Antibody Fv design against a DUF5839 family protein

The target was a DUF5839 family protein from Liquorilactobacillus hordei, and the sequence used may represent a single domain of it. The binding site centered on a loop near the N-terminus, together with the neighboring strands.

Target sequence: MYTSINTILAKHLANDKIYMWFIPKGIGRSRAKIGKIAYVATTHGTKTVKIVGVANVKHASKKFKNVFKILD

Starting Fv: VH: QVQLVQSGAEVKKPGASVKVSCKASGYTFTDYLLHWVRQAPGQGLEWMGYILALNGYIEYNQKFKDRVTMTRDTSTSTVYMELSSLRSEDTAVYYCARLSGDGSPKSYWGQGTLVTVSS VL: DVVMTQSPLSLPVTLGQPASISCRSSQSFVARDGNTYLHWFQQRPGQSPRRLIYKVSDRVSGVPDRFSGSGSGTDFTLKISRVEAEDVGVYYCSQASYEPYTFGGGTKVEIK

Folding the sequences together gives this model.
Amino acid sequence: MYTSINTILAKHLANDKIYMWFIPKGIGRSRAKIGKIAYVATTHGTKTVKIVGVANVKHASKKFKNVFKILD
Amino acid sequence: QVQLVQSGAEVKKPGASVKVSCKASGYTFTDYLLHWVRQAPGQGLEWMGYILALNGYIEYNQKFKDRVTMTRDTSTSTVYMELSSLRSEDTAVYYCARLSGDGSPKSYWGQGTLVTVSS
Amino acid sequence: DVVMTQSPLSLPVTLGQPASISCRSSQSFVARDGNTYLHWFQQRPGQSPRRLIYKVSDRVSGVPDRFSGSGSGTDFTLKISRVEAEDVGVYYCSQASYEPYTFGGGTKVEIK
């Protein structure tokens, strides 16, 4: 089944609050799976997060900062 | 202010199941995951797992994965933990908790629910 | 699993004197972001636990400065510089770097 994903739901390590990040085209949206680690942009620089969900959000690139990389 | 209010104490026989509720208030329920932690009488704390309120994503401590079910109801801002096939060693106080988040390292715990398993 | 071992199990202390609680882990638990998520919780008699210290040495807002945490690798310490009556309770170390999250067995602090 094909699903269009452009956004991760993720948490900072050892943190219970969930945030969203936009997945730019070309960084491998298909690797965005629950349990994977990602590097993401924040106001405090690049941070490591755990993916706990995925979504397709309209205008996500305007709403959320970017995912830089999804680790294997 | 963040509050976690749990259901009342339960007495169960071995082999039964128990379902404990935890009603959250004072924050956006769907933005956080909630943990379940238990404490046997006179014993330490044991992490059972967590559930993400938004999508129902769950992590279990593998010790419990065959006997524990966690669910949530976003319309009532409530999480549930059900433990099946109860044994006497499951006698404990069960806590729901938000252990950190929102930029704050402060933890928020329910008042605890005593579950007593006796023959 | 990362096993957390505390000592002592019981710590009777004279009011106003220091207390020191040891926590050792079965392995290093540095998370992928480089942080060590070693936390200390206090549980007063009849109460739910509360976090005192996070990430080894950082004090939670509102926790008195007589509480301090230190350590690295697999060896960690919670110190209370001058024990007060309200400090009676059980103290737990925990790690949250790797699932399952695990707790030490607890150290009961009491006034002798």

All structures and binding outcomes here were predicted from modeled complexes, and none was measured. Numbering is sequential along each chain and follows no antibody scheme. Binder residues are marked heavy or light, and the rest belong to the target.

In the starting model, CDR-H1 and CDR-H3 met the target loop from A14 to I18, while CDR-H2 covered target L9, I18, I34 and V52. Heavy E59 and light E99 formed salt bridges with target K50, and CDR-L1 lay against target L13, A14 and I37. Each variant was built on and compared with the reference, meaning the best design up to that point.

1. The binder was modified through heavy P105Y, and its predicted affinity rose. The CDR-H3 proline had made no steady contact, whereas the tyrosine reached the edge of target L13, A14 and N15. Nearby, heavy S100 exchanged a backbone hydrogen bond to the main chain of target D16 for one from its side chain. Longer reach or release of the proline's backbone constraint may have helped. This variant became the reference.

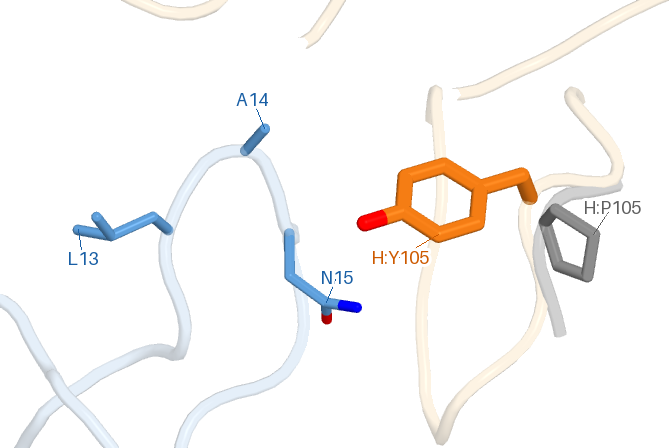
Heavy P105Y beside target L13, A14 and N15, with the old side chain in gray, the new one in orange and target residues in blue. Only one of the repeated predictions is pictured each time, with dashes for its possible hydrogen bonds; the text goes by what most predictions agree on, which may be fewer bonds.

2. For the heavy N55F/G101W variant, predicted binding deteriorated sharply. Heavy N55 in CDR-H2 had hydrogen-bonded to the backbone of target V52, and heavy G101 in CDR-H3 had skimmed target N15, D16 and K17. The variant could not be placed reliably on the target. Phenylalanine cannot make that side-chain hydrogen bond and tryptophan may have crowded the loop, but the two effects were not separated.

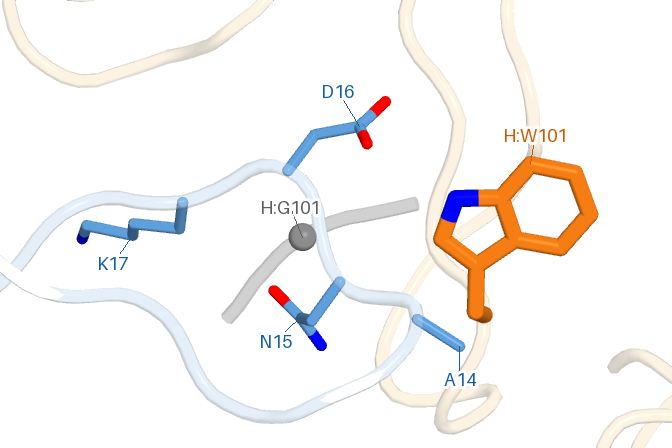
Heavy G101W, laid onto the earlier design's pose, with target A14, N15, D16 and K17.

3. The heavy G101A/light Y37L variant was assessed next, and its predicted binding was far weaker than that of the reference. Light Y37 in CDR-L1 had rested on target L13 and A14, so the pair removed a flat ring from one side of the target loop and added a methyl group beside N15 to K17. No dependable complex emerged, leaving the new contacts and each edit's share of the loss unknown.

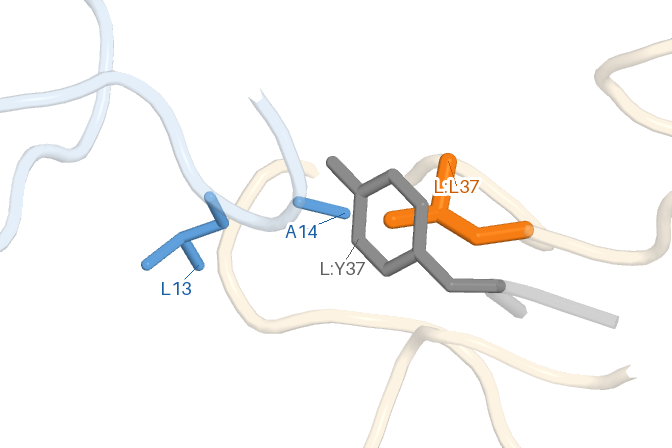
Light Y37L with target L13 and A14.

4. Light Y101Q left the binder about equally potent in the prediction. The CDR-L3 tyrosine had only grazed target K11 and A14, and the glutamine kept no lasting contact. The ring apparently contributed little, and the reference stayed as it was.

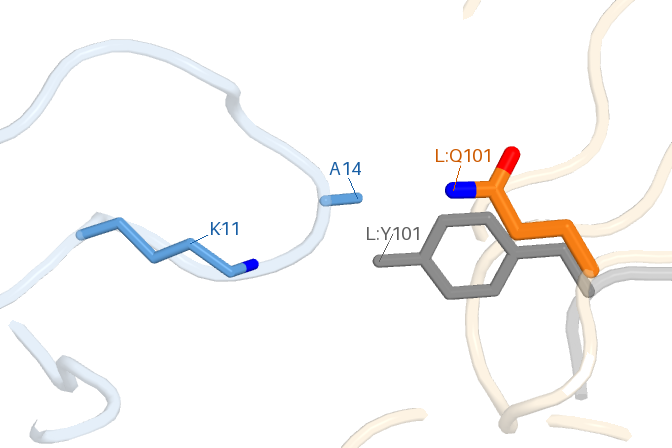
Light Y101Q with target K11 and A14.

5. With heavy D102F, computed affinity fell. The CDR-H3 aspartate had lain against target K17 and formed a salt bridge with it, whereas the phenylalanine settled on target Y19. Heavy H35 gained packing on target D16, and the heavy G101 backbone bonded to target N15. These additions apparently did not make up for losing a negative charge beside the lysine.

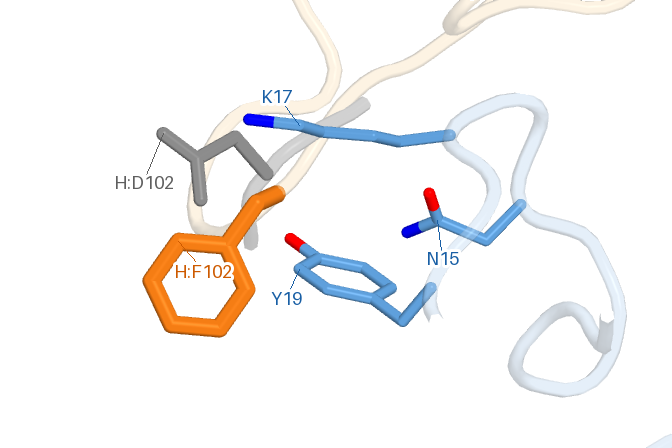
Heavy D102F with target N15, K17 and Y19.

6. For the heavy D31I/G103E variant, predicted binding was essentially unchanged. Heavy position 31 in CDR-H1 bonded backbone to backbone with target I18, an interaction that isoleucine preserved. In CDR-H3, heavy G103 had brushed target N15, and the glutamate made similarly faint contact with target H44. Although heavy H35 gained packing on target D16, neither new side chain found a firm partner, and neither was kept.

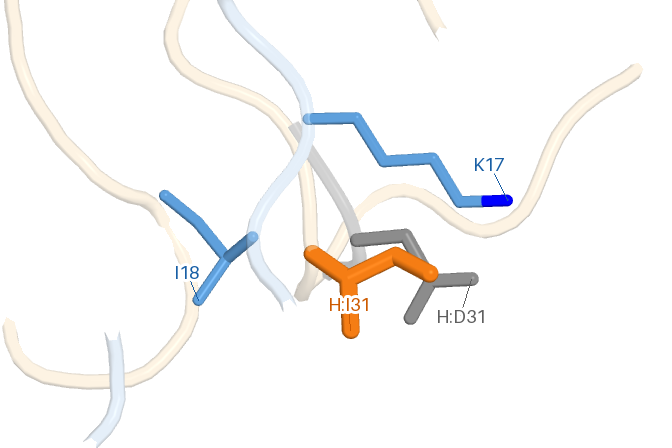
Heavy D31I with target K17 and I18.

7. Heavy S100R was assessed, and its modeled binding was much weaker than that of the reference. The serine hydroxyl in CDR-H3 had hydrogen-bonded to the backbone of target A14 and D16. Arginine lay against target N15 and held D16 through its own main chain only, while heavy D102 picked up contact with target Y19. A long, charged side chain was probably a poor substitute for a short hydroxyl so close to the target backbone.

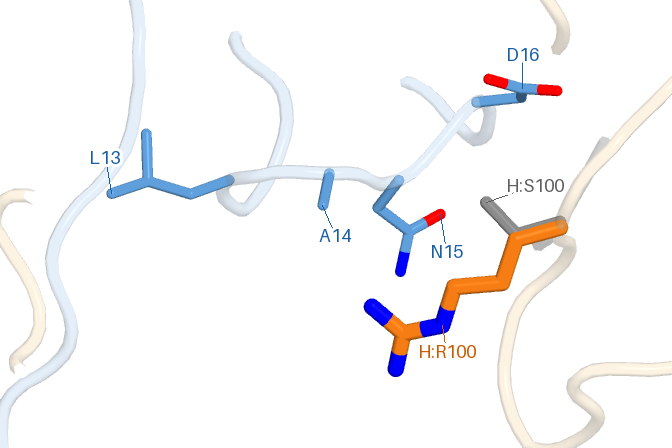
Heavy S100R with target L13, A14, N15 and D16.

8. Heavy D31A made the binder neither more nor less potent in the model. The backbone hydrogen bond to target I18 persisted, and the alanine also touched target K17. Together with variant 6, this suggested that the position worked mainly through its main chain. The aspartate was retained.

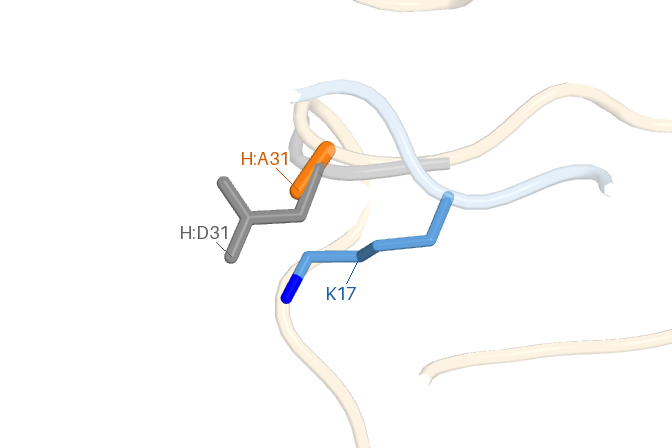
Heavy D31A with target K17.

9. The binder was modified through heavy E59Q/R98Q, and its predicted affinity dropped. In CDR-H2, the salt bridge from heavy E59 to target K50 gave way to a glancing contact. At the base of CDR-H3, heavy position 98 only skirted target D16, whether as arginine or glutamine. The lost ion pair was the more visible explanation, but removing the arginine could also have affected loop support or attraction to D16.

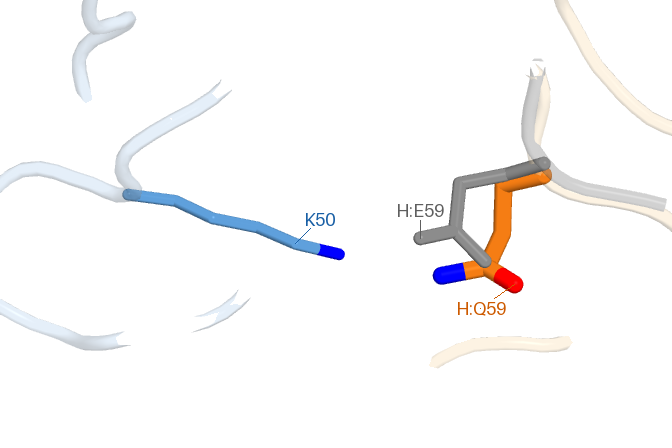
Heavy E59Q with target K50.

10. For the light Y37W variant, binding was expected to stay about level. Tryptophan covered target L13 and A14 as tyrosine had, and light R32 gained a salt bridge with target D72. The position seemed to accept a larger aromatic ring without benefiting from it, so tyrosine was kept.

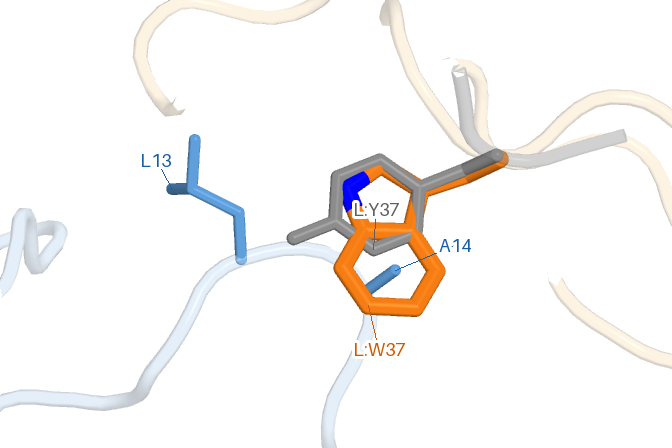
Light Y37W with target L13 and A14.

11. Heavy G101A was assessed alone, and its predicted binding was weaker than that of the reference. Alanine still grazed target N15 and K17 but no longer D16. Heavy S100 traded its side-chain bond to the target D16 backbone for a main-chain one, and the heavy D102 backbone bonded to target N15. Even a methyl group thus appeared to disturb CDR-H3, perhaps because the turn needed glycine's flexibility or small size. The loss was milder than in variant 3, suggesting that light Y37L had added to the damage there.

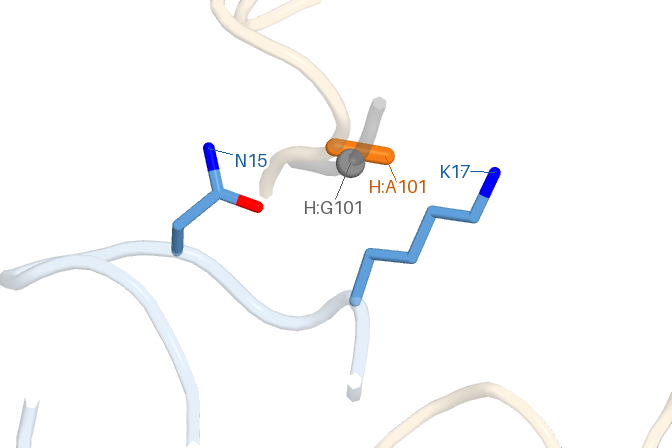
Heavy G101A with target N15 and K17.

12. Heavy L33F left predicted potency about where it was. Like the leucine, the CDR-H1 phenylalanine sat against target K11 and D16 and bonded backbone to backbone with D16, but it also reached target I18 and V52. Heavy H35 gained packing on target D16, and heavy Y57 a hydrogen bond to target K50. The added contacts brought no clear advantage, for reasons they did not reveal, and the reference was unchanged.

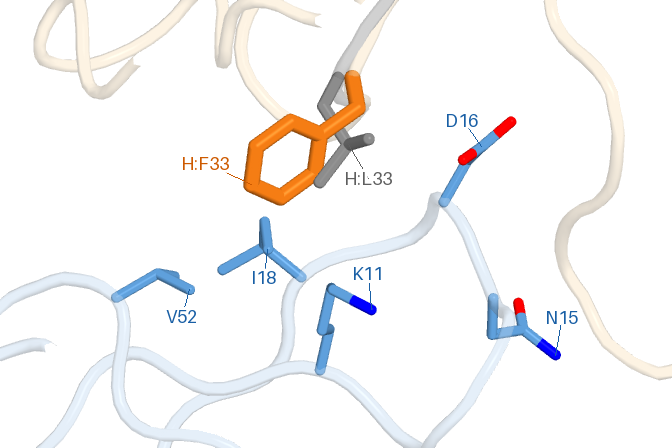
Heavy L33F with target K11, N15, D16, I18 and V52.

13. With light Y37G, computed affinity fell steeply. Glycine lost the ring's hold on target L13 and A14, and the effect spread: light D33 left target L13, light R32 left target I37, and heavy L54 left target L9. New contacts from heavy D31 to target K17 and from light Y101 to target K11 did not compensate. The ring probably helped seat the whole Fv as well as covering its own patch.

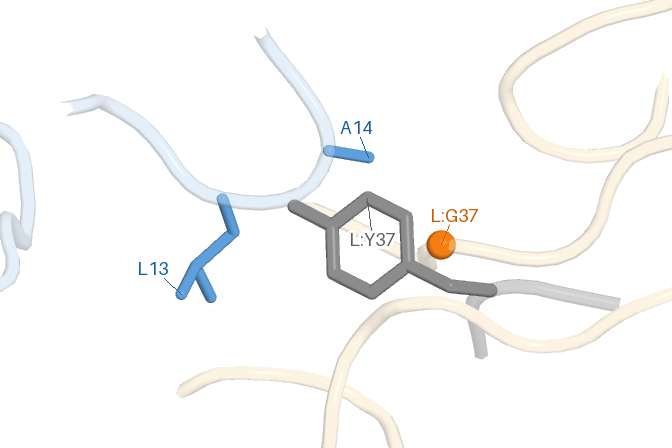
Light Y37G with target L13 and A14.

14. For the heavy S100T variant, predicted binding improved. Threonine kept the side-chain and main-chain hydrogen bonds with target D16, gave up the bond to the target A14 backbone, and packed against target N15. Around it, heavy Y105 bonded to target N15, light Y37 bonded to the target L13 backbone, and heavy D31 closed on target K17. Unlike arginine, threonine retained a short hydroxyl, and its extra methyl may have snugged the fit. This variant, carrying heavy S100T/P105Y, became the reference.

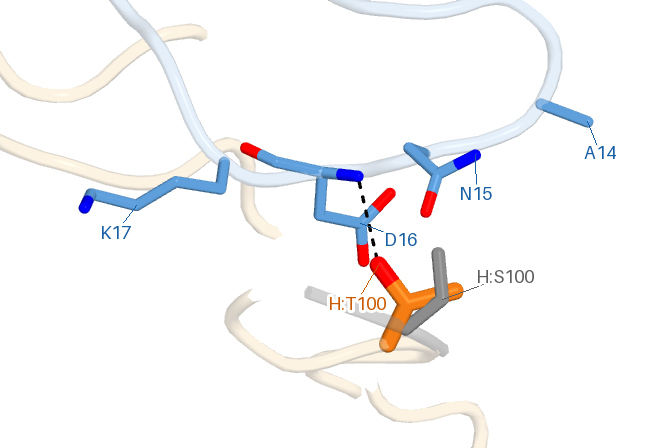
Heavy S100T with target A14, N15, D16 and K17.

15. The heavy L33F/L54R variant was assessed, and its modeled binding was stronger than that of the reference. Heavy F33 kept the leucine's contacts with target K11, D16 and I18 and added V52. In CDR-H2, heavy L54 had touched only target L9, whereas arginine spanned L9 and I18, plausibly using the nonpolar stretch of its side chain. Heavy L33F had been neutral in variant 12, which hinted at a role for the arginine, but the reference had since changed and heavy L54R was never tried alone. Both edits were carried into the new reference.

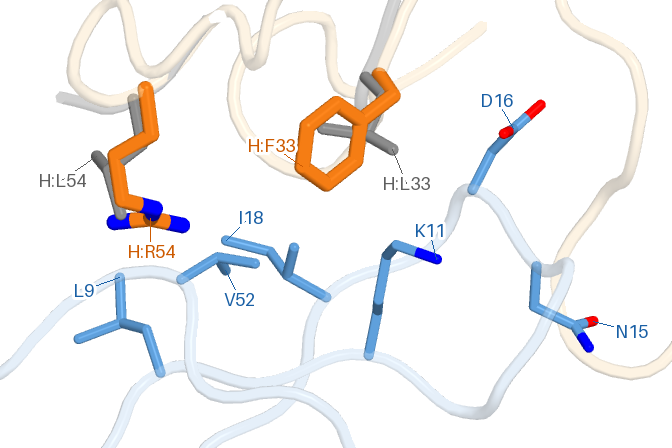
Heavy L33F/L54R with target L9, K11, N15, D16, I18 and V52.

16. Heavy L52Y/R98N rendered the binder far less potent in the prediction. Heavy L52 in CDR-H2 had nestled against target I18 and V52, while heavy R98 had been only marginally in touch with target D16. The model found no reliable binding orientation. Tyrosine may have been too large for the hydrophobic patch, or CDR-H3 may have needed the arginine, which had also been removed in variant 9.

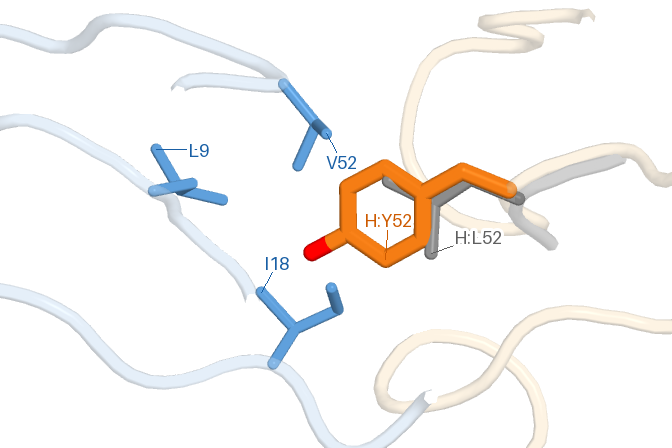
Heavy L52Y with target L9, I18 and V52.

17. The binder was modified through heavy Y32D/G103L, and its predicted affinity dropped sharply. Heavy Y32 in CDR-H1 had lain across target D16 and K17, and heavy G103 had brushed target Y19. The modeled complex was too uncertain to show new contacts. Aspartate would remove the ring and bring a like charge near target D16, while leucine might strain CDR-H3, but neither edit was isolated.

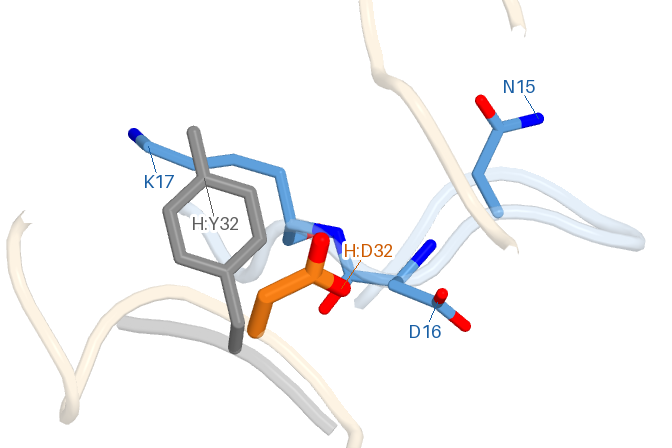
Heavy Y32D, laid onto the earlier design's pose, with target N15, D16 and K17.

18. For the light Y37F variant, predicted binding remained much the same. Phenylalanine lost the hydrogen bond to the target L13 backbone but still rested on L13 and A14. In line with the tryptophan and glycine variants, the ring seemed to matter more than the hydroxyl. The reference kept its tyrosine.

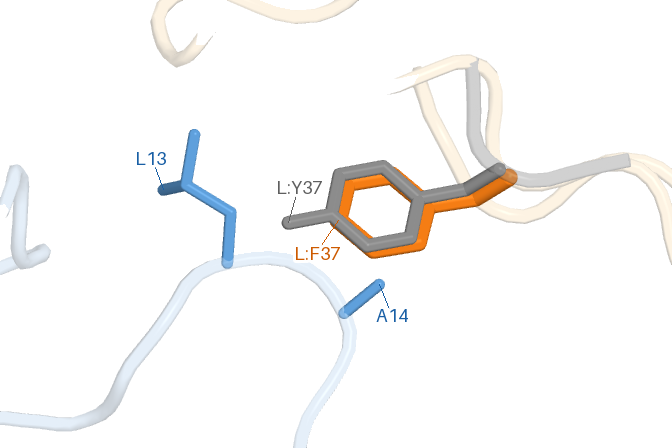
Light Y37F with target L13 and A14.

The best design overall was variant 15, carrying heavy L33F/L54R/S100T/P105Y and the original light chain. It was predicted to bind far better than the starting Fv, and its interface was modeled with confidence.

Final Fv: VH: QVQLVQSGAEVKKPGASVKVSCKASGYTFTDYFLHWVRQAPGQGLEWMGYILARNGYIEYNQKFKDRVTMTRDTSTSTVYMELSSLRSEDTAVYYCARLTGDGSYKSYWGQGTLVTVSS VL: DVVMTQSPLSLPVTLGQPASISCRSSQSFVARDGNTYLHWFQQRPGQSPRRLIYKVSDRVSGVPDRFSGSGSGTDFTLKISRVEAEDVGVYYCSQASYEPYTFGGGTKVEIK

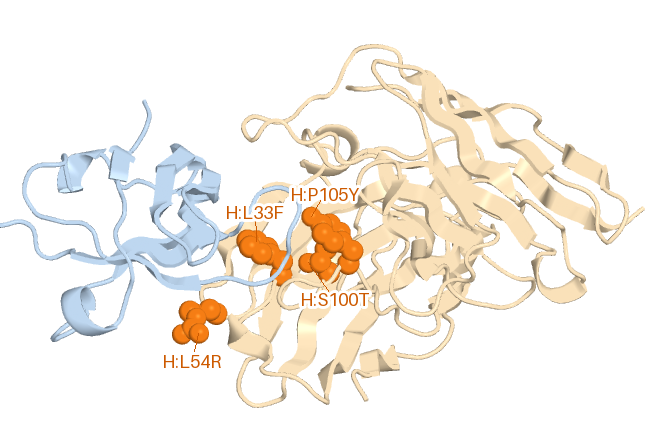
The final complex, with the target in pale blue, the binder in pale orange and side chains that differ from the start as orange spheres.

Taken together, the predictions favored a close fit around the target loop from L13 to I18. Target D16 was its hub, held by heavy H35, the backbones of heavy F33 and L99, and heavy T100, with heavy Y32 alongside. The preferred CDR-H3 had a small hydroxyl side chain at heavy 100, threonine above serine, then glycine at heavy 101 and tyrosine at heavy 105 near target N15. Target L13 and A14 called for an aromatic ring at light 37, where tyrosine, phenylalanine and tryptophan all served.

On the flanks, the models favored acidic partners for the target's lysines: heavy D102 near K17, and heavy E59 with light E99 at K50, though heavy E59 was changed only in a pair and light E99 never. The hydrophobic patch of target L9, I18 and V52 was best covered by heavy F33, L52 and R54. The side chains at heavy 31 and light 101 appeared to matter little.

The predictions argued against arginine at heavy 100, enlarging heavy G101, exchanging the charge at heavy 102 for a ring, and removing the ring at light 37. Replacing heavy Y32, L52, N55 or R98 also warranted caution, although those losses all came from paired edits.